The target is an mRNA interferase from Curtobacterium sp. Leaf261.

Target sequence: MVIRRGDVHWARLTQTDGLVKRRPVLVVQADRFNRSRIGSVLVVPLTSNTAAGEYPGNVFVPSSVSGLARDSVVTTPEVRSLQRHEVDERIAELPLSLVRDVDRGLRLVLGL

Starting binder sequence: MSPVDRLAEDIEEGKGTNEEKKRRLKALIRSGELDADNTDDLSVVLTMAAILGVANLAKFLAEPDQ

In silico complex, binder last:
């Protein structure tokens, strides 16, 4: 399975209650590392709670762009490191304009 | 081979300690060899920091070396 920065995948995320849930995630890991044998993938989850789009640095993603059933928001403060085997099938490739918006949001929320 | 490429290779190969590689990462950012305002470099900084276990990147960059 090919993993690229800017692609949306299904993934198995462990929640705070310890339960594993399938959620869509955006790959934010540099492609140099995606092509390496490193066993981890850096991602940001998407949520269908579109009110999250009001938070500075979060990025709204229309369902027509993500390929998901509903509109969603990239929650830039929730950067997660997953094992490669926890990343499942690719859903879509985000347009570069949205990837740039995510980059800007990541810099904002991480204080860069 | 650039210092950024050498660090990336060492990370990919698991060479050296994470603490040593963190110091190298911080130095590369402070020197401007990795520029977090550059889109391509941002992804490299974030990825390296995550692999090396940097929990708070802004705090990490603000702290003096010990």
């Amino acid at each position: 399975m090919v993993i690229r920065r800017g692609d949306v995948h299904w993934a198995r995320l462990t929640q705070t209650d310890g339960l594993v849930k399938r959620r869509p995630v955006l790959v934010v890991q540099a492609d140099r590392f995606n092509r390496s044998r490193i066993g981890s993938v850096l991602v940001v989850p998407l949520t269908s709670n579109t009110a999250a789009g009001e938070y500075p640095g979060n990025v709204f993603v229309p369902s027509s762009v993500s390929g998901l059933a509903r509109d969603s928001v990239v929650t830039t403060p929730e950067v997660r490191s997953l094992q490669r085997h926890e990343v499942d099938e690719r859903i879509a490739e985000l347009p570069l304009s949205l990837v740039r918006d995510v980059d800007r949001g990541l810099r904002l929320v991480l204080g860069l | 081979m650039s210092p950024v490429d050498r660090l990336a290779e060492d990370i990919e190969e698991g060479k050296g300690t994470n603490e040593e590689k963190k110091r190298r990462l911080k130095a590369l950012i402070r020197s401007g060899e990795l520029d977090a305002d550059n889109t391509d470099d941002l992804s490299v900084v974030l990825t390296m920091a995550a692999i090396l276990g940097v929990a708070n990147l802004a705090k990490f960059l603000a702290e003096p070396d010990q």

Nothing here was measured in a lab: the structures, and the verdict on every change, are computer predictions.

## Design 1: S43T and T47M

Both mutations fell in the binder's third helix. Ser43 had rested against the target's Arg5 and Ala30, while Thr47 touched Gln29 and Phe33 and hydrogen-bonded to the backbone of Ala30.

The result was a large predicted loss against the starting design, which remained the running best. The variant could not be placed reliably on the target. Methionine lacks threonine's hydroxyl, and both new side chains are bigger, so a missing bond or crowding could have been responsible.

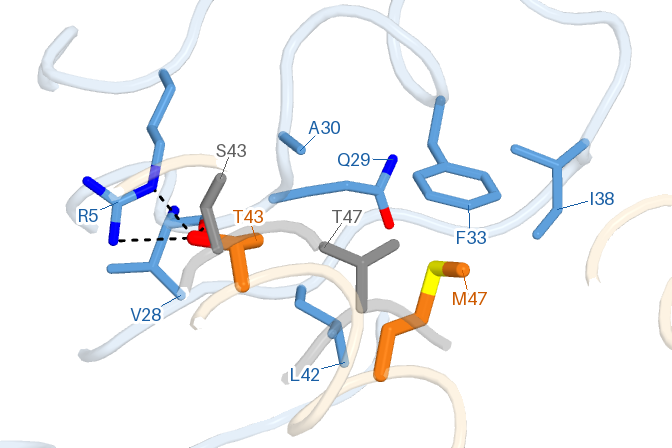
S43T and T47M near the target's Arg5, Ala30 and Phe33, with old side chains in gray, new ones in orange and target residues in blue. These views use one predicted model apiece and draw its polar contacts as dashes; the discussion ignores those that don't recur across predictions.

## Design 2: E13T and T39P

The binder's Glu13, in the first helix, had no consistent contact with the target. Thr39, early in the third helix, only grazed the target's Asp103 and Arg107.

This design was predicted to bind more tightly and became the running best. Pro39 settled against the target's Arg100, Thr13 made no lasting contact, and the binder's Glu12 lost its salt bridge to the target's Arg32. Proline often suits the start of a helix and may have steadied this one, though its share of the gain was not isolated.

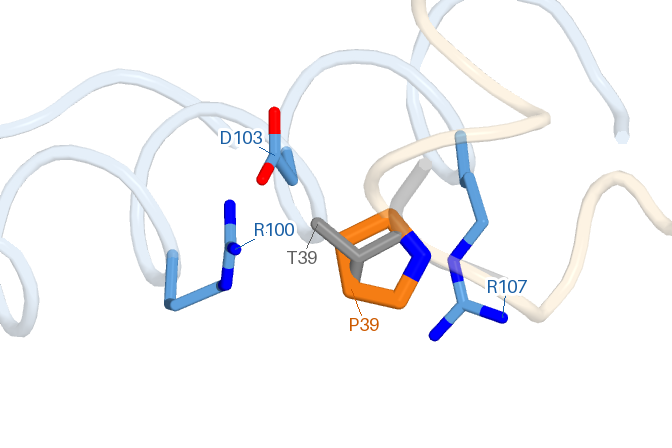
T39P with the target's Arg100, Asp103 and Arg107.

## Design 3: D37E and V44D

Asp37, in a binder loop, had formed a salt bridge with the target's Arg107. Val44, in the third helix, just brushed the target's Ala30 and Arg32.

The calculation favored the pair, and the new running best carried both along with E13T and T39P. Glu37 kept only a faint contact with Arg107, but Asp44 lay against Arg32 and formed a salt bridge with it. Offering that arginine a negative charge in place of a hydrophobic side chain plausibly outweighed the bridge given up.

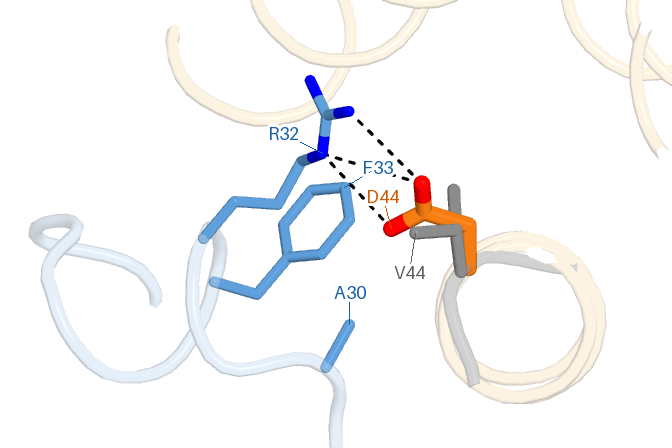
V44D with the target's Ala30, Arg32 and Phe33.

## Design 4: E37D and T47M

The binder's Glu37, lightly touching the target's Arg107, went back to aspartate. Thr47, hydrogen-bonded to the target's Ala30 backbone, became methionine.

Predicted binding fell far below that of the running best, and no dependable arrangement of the complex emerged. Asp37 had been compatible with a well-defined complex earlier, which pointed suspicion at the loss of Thr47.

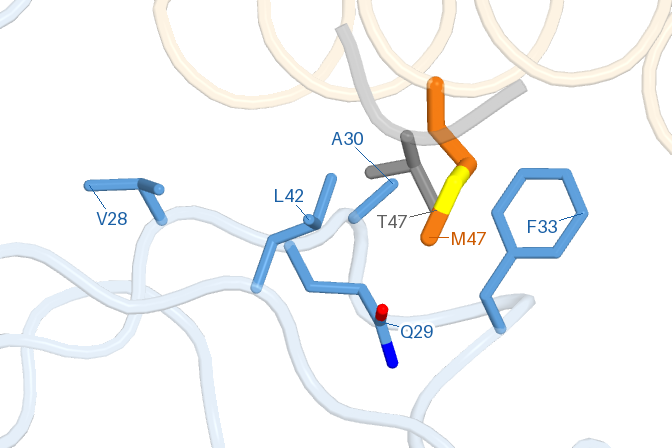
T47M with the target's Gln29, Ala30 and Phe33.

## Design 5: S43T and T47M

The first pair of mutations was now made in the running best. The binder's Ser43 and Thr47 still flanked the target's Ala30, with Ser43 also meeting Arg5 and Thr47 meeting Gln29 and Phe33.

It was again strongly disfavored by the calculation, and the binder's position was uncertain. The gains made elsewhere apparently could not make up for disturbing this patch.

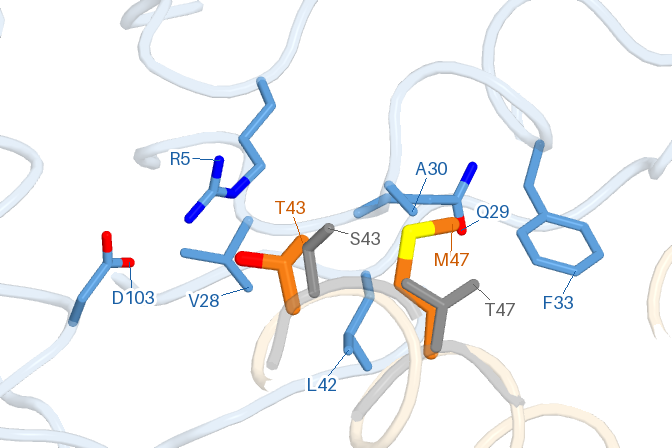
S43T and T47M laid onto the earlier design's pose, near the target's Arg5, Ala30 and Phe33.

## Design 6: E12T and L42Y

The binder's Glu12 had lain against the target's Phe33 and Ser36. Its Leu42, in the third helix, sat against the target's Asp103 and Arg107.

Together the mutations were predicted to impair binding. Thr12 touched the target's Arg37 and Ile38 instead, while Tyr42 kept its neighbors, hydrogen-bonded to their backbone and reached Leu112. Other contacts formed too, but the binder's Pro39, Leu46 and Ile51 parted from the target's Arg100, Leu106 and Phe33, respectively. The bulky ring may have gained its hydrogen bonds at the cost of packing elsewhere.

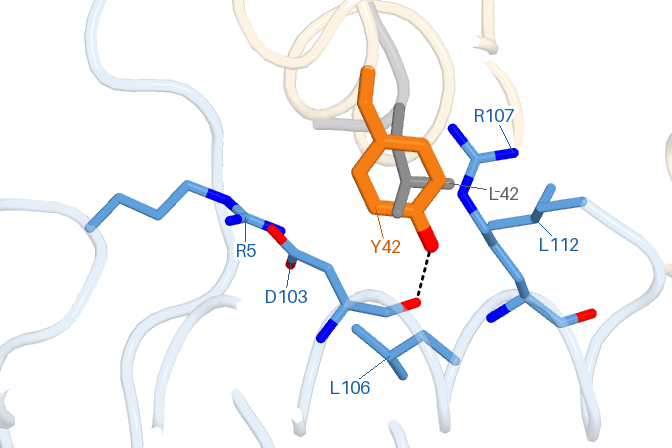
L42Y with the target's Asp103, Leu106, Arg107 and Leu112.

## Design 7: E37D and S43T

This design shortened the binder's Glu37, at the fringe of the target's Arg107, and added a methyl group to Ser43, beside the target's Arg5 and Ala30.

A large predicted loss followed. Yet Asp37 recovered its salt bridge to Arg107, Thr43 kept serine's neighbors, and the binder's Leu46 reached the target's Leu110. These contacts did not explain the drop, although a branched side chain might fit poorly at position 43.

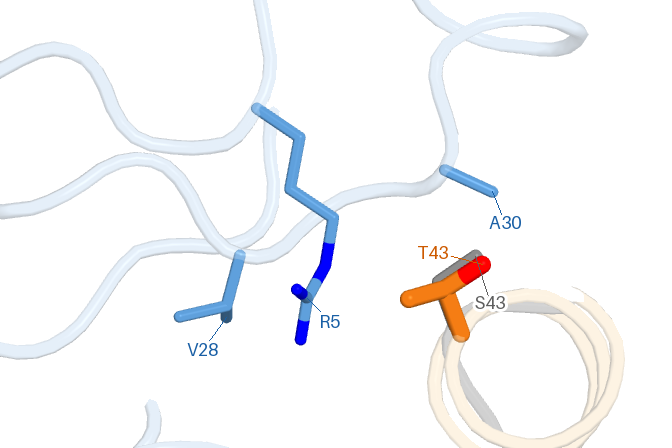
S43T with the target's Arg5, Val28 and Ala30.

## Design 8: S43T and L52F

The mutation of Ser43, next to the target's Arg5 and Ala30, was paired with one at the binder's Leu52, a third-helix residue with no regular partner on the target.

The design was predicted to bind much more weakly. Thr43 held the same contacts and Phe52 found none. Some new contacts appeared elsewhere, but the binder's Glu12 and Ile51 came away from the target's Phe33, and Pro39 from Arg100. Either larger side chain could have nudged the binder out of its fit.

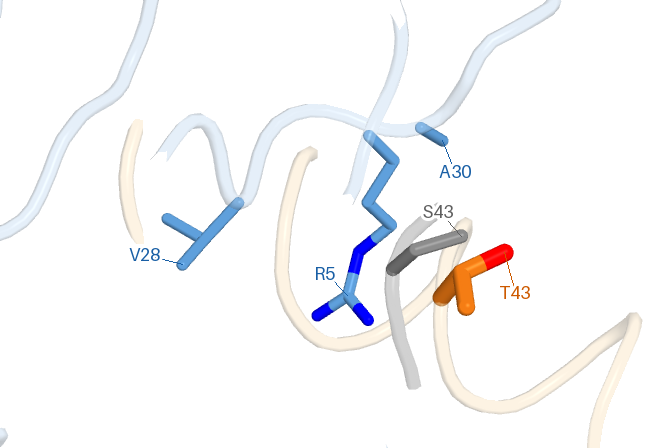
S43T beside the target's Arg5, Val28 and Ala30.

## Design 9: E37N and T47Q

Two binder residues became amides: Glu37, which skimmed the target's Arg107, and Thr47, which sat between the target's Gln29 and Phe33 and bonded to the Ala30 backbone.

The calculation strongly disfavored this design and gave no trustworthy binding position. Glutamine can form hydrogen bonds, but it is probably too long to reproduce threonine's. Removing the charge at position 37 may also have contributed.

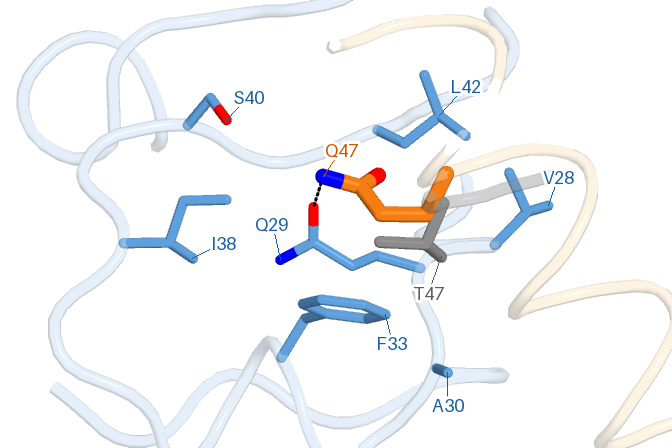
T47Q with the target's Gln29, Ala30 and Phe33.

## Design 10: S43T and G53S

The binder's Ser43, against the target's Arg5 and Ala30, changed together with Gly53, a loop residue that made no stable contact with the target.

Predicted binding dropped sharply. Thr43 retained its neighbors and added a hydrogen bond to Arg5, the binder's Leu46 met the target's Leu110, and Ser53 stayed clear of the interface. The contacts offered no explanation, though loop glycines can adopt backbone shapes that serine finds harder.

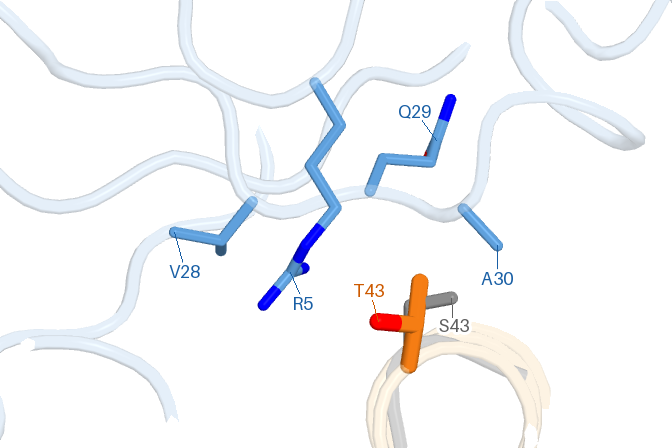
S43T with the target's Arg5, Gln29 and Ala30.

## Design 11: S43T and I51M

Here the change to Ser43, by the target's Arg5 and Ala30, came with one to the binder's Ile51, which lay in the third helix against the target's Phe33 and Ile38.

The pair was predicted to impair binding severely. Both new residues kept the old partners. The binder's Glu12 traded the target's Phe33 for the Arg37 backbone, its Ala36 bonded to the target's Arg107, and Pro39 left Arg100. S43T had now accompanied large losses in several combinations, making it the likelier cause, though it was never tested alone.

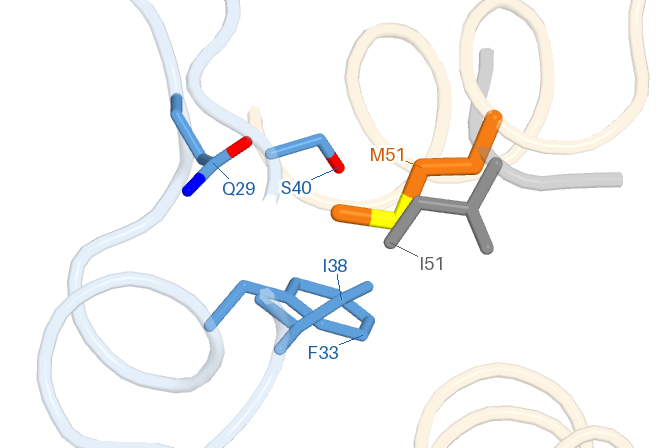
I51M with the target's Phe33, Ile38 and Ser40.

## Design 12: V4I and I51E

The binder's Val4, in the first helix, had only glanced off the target's Arg32. Ile51 covered the target's hydrophobic Phe33 and Ile38.

This was a large predicted loss. Ile4 remained marginal, while Glu51 kept Ile38 and hydrogen-bonded to the target's Ser40 but no longer touched Phe33. The binder's Glu12 also left Phe33, and Ala8 left Arg32. A charged group was probably a poor cover for this oily patch, even with a new hydrogen bond.

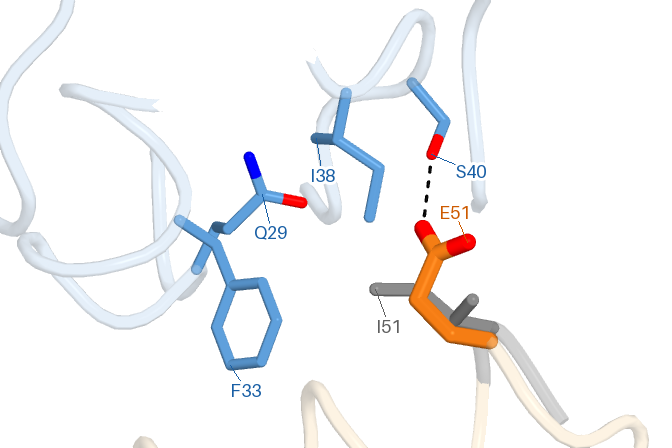
I51E with the target's Phe33, Ile38 and Ser40.

## Design 13: T47M and G53S

This design replaced the binder's Thr47, with its bond to the target's Ala30 backbone, and Gly53, in the loop just outside the interface.

It was predicted to bind far more weakly, and its placement was unreliable. Every design that replaced Thr47 had ended this way, whereas G53S had appeared in one with a defined interface. That suggested a need for threonine's short reach and hydroxyl group.

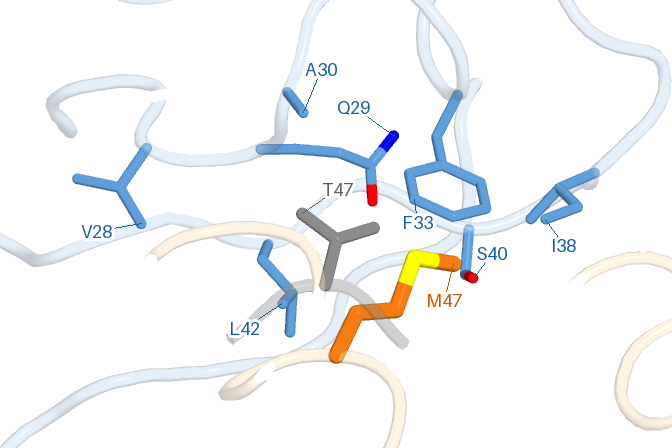
T47M among the target's Gln29, Ala30, Phe33 and Ile38.

## Design 14: E12P and A58E

The binder's Glu12 had touched the target's Phe33 and Ser36. Ala58, in the fourth helix, sat against Gly111 near the end of the target chain.

The calculation disfavored the pair. Pro12 kept both contacts and added the target's Ile38, while Glu58 only brushed Leu110 and Gly111. Proline may have strained the first helix, or glutamate may have been too long and polar to nestle where alanine did.

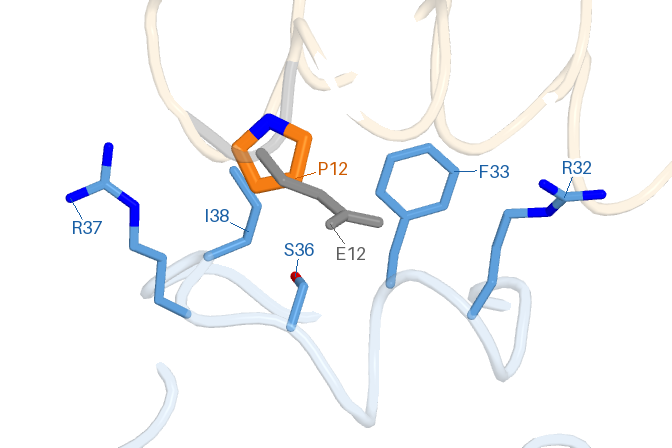
E12P with the target's Phe33, Ser36 and Ile38.

## Design 15: D5H and E12W

Both mutations removed acids from the binder's first helix. Asp5 had formed a salt bridge with the target's Arg32, and Glu12 lay along Phe33 and Ser36.

The predicted loss was large, with no convincing model of the complex. Mostly neutral histidine would be a weak partner for arginine, and tryptophan may have been too bulky, but the two effects could not be separated.

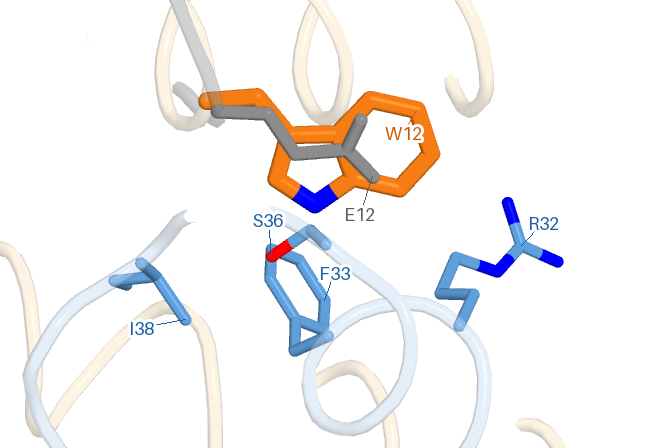
E12W with the target's Arg32, Phe33 and Ser36.

## Design 16: P39N and L42I

By this stage the binder's Pro39 both touched the target's Arg100 and accepted a backbone hydrogen bond from Arg5. The binder's Leu42 rested against the target's Asp103 and Arg107.

These mutations were predicted to weaken binding greatly. Asn39 gave up both of proline's contacts and hydrogen-bonded to Arg107, while Ile42 kept leucine's neighbors and new contacts formed toward the target's tail. Losing proline's rigidity and contacts may have mattered, as may isoleucine's poorer fit to a helix.

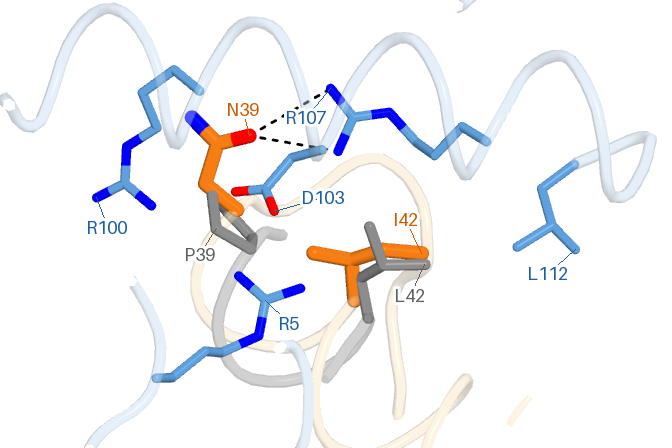
P39N and L42I with the target's Arg5, Arg100, Asp103 and Arg107.

## Design 17: E12D and P39F

The binder's Glu12, beside the target's Phe33 and Ser36, was shortened. Pro39, which met the target's Arg5 and Arg100, became an aromatic residue.

The calculation came out heavily against this design. Asp12 hydrogen-bonded to the target's Ser36 and the backbone of Arg37 and Ile38, but lost Phe33. Phe39 spread over Arg100, Asp103 and Arg104 without the bond to Arg5. The new contacts seemingly could not replace those lost.

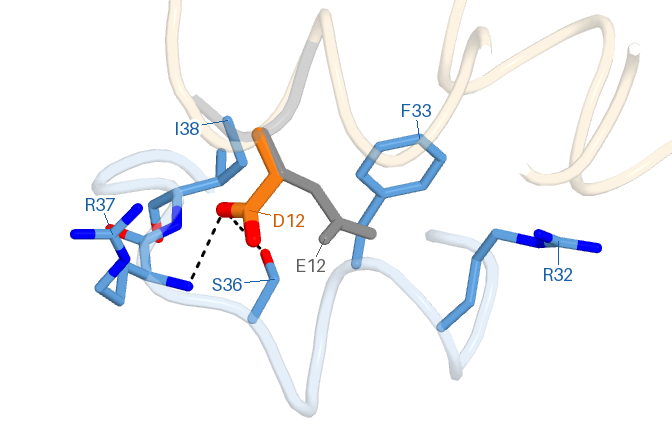
E12D with the target's Phe33, Ser36, Arg37 and Ile38.

## Design 18: L57S and A58I

In the binder's fourth helix, Leu57 had leaned on the target's Leu112, and Ala58 on Gly111.

Much weaker binding was predicted. Neither new residue held a contact, and the binder shifted, pulling Ile51 off the target's Phe33 and Ile38 and sliding Glu12 from Phe33 toward Arg37 and Ile38. Serine probably removed a hydrophobic anchor, while isoleucine may have been too large for alanine's place.

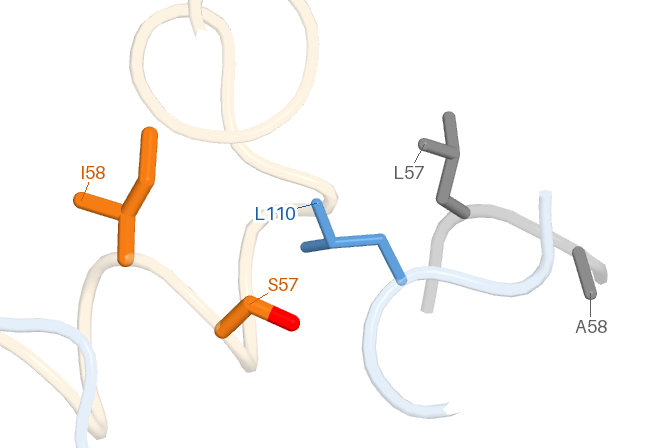
L57S and A58I near the target's Leu110, with the old binder laid onto the new pose.

## What the predictions favor

The best overall was design 3, carrying E13T, D37E, T39P and V44D. It was predicted to bind much more tightly than the starting design, with a confidently modelled interface.

Final binder sequence: MSPVDRLAEDIETGKGTNEEKKRRLKALIRSGELDAENPDDLSDVLTMAAILGVANLAKFLAEPDQ

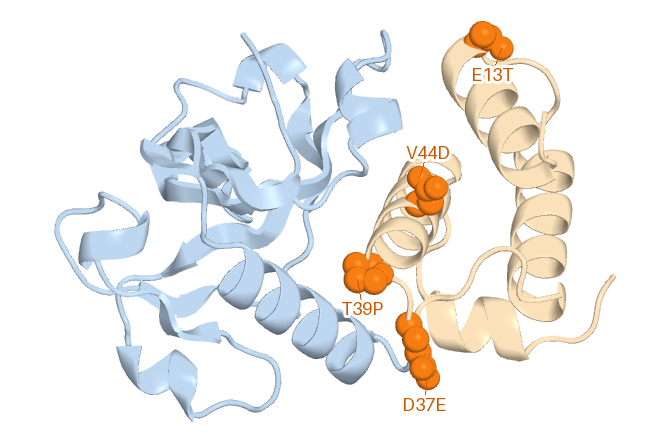
The final complex, with the target in pale blue, the binder in pale orange and side chains that differ from the start as orange spheres.

Since mutations came in pairs, the preferences at single positions are inferences. The binder's third helix carried most of the interface. There the predictions favor a small serine at 43, beside the target's Arg5 and Ala30, and threonine at 47, bonded to the Ala30 backbone. They also favor proline at 39, against the target's Arg100, and leucine at 42, against Asp103 and Arg107.

The target's Phe33 appears to want cover from the binder's Ile11, Met48 and Ile51, with Glu12 alongside. Its Arg32 suits acids at binder positions 5 and 44. Hydrophobic contacts complete the modelled interface: the binder's Leu46, Ala50, Leu57 and Ala58 meet the target's Leu106, Leu42, Leu112 and Gly111, respectively.

The predictions argue against enlarging binder residues 43 or 47, putting a charge at 51, stripping the acids from 5 and 12, or making 57 small and polar. They also give little reason to chase a new hydrogen bond if it costs the packing around the target's Phe33.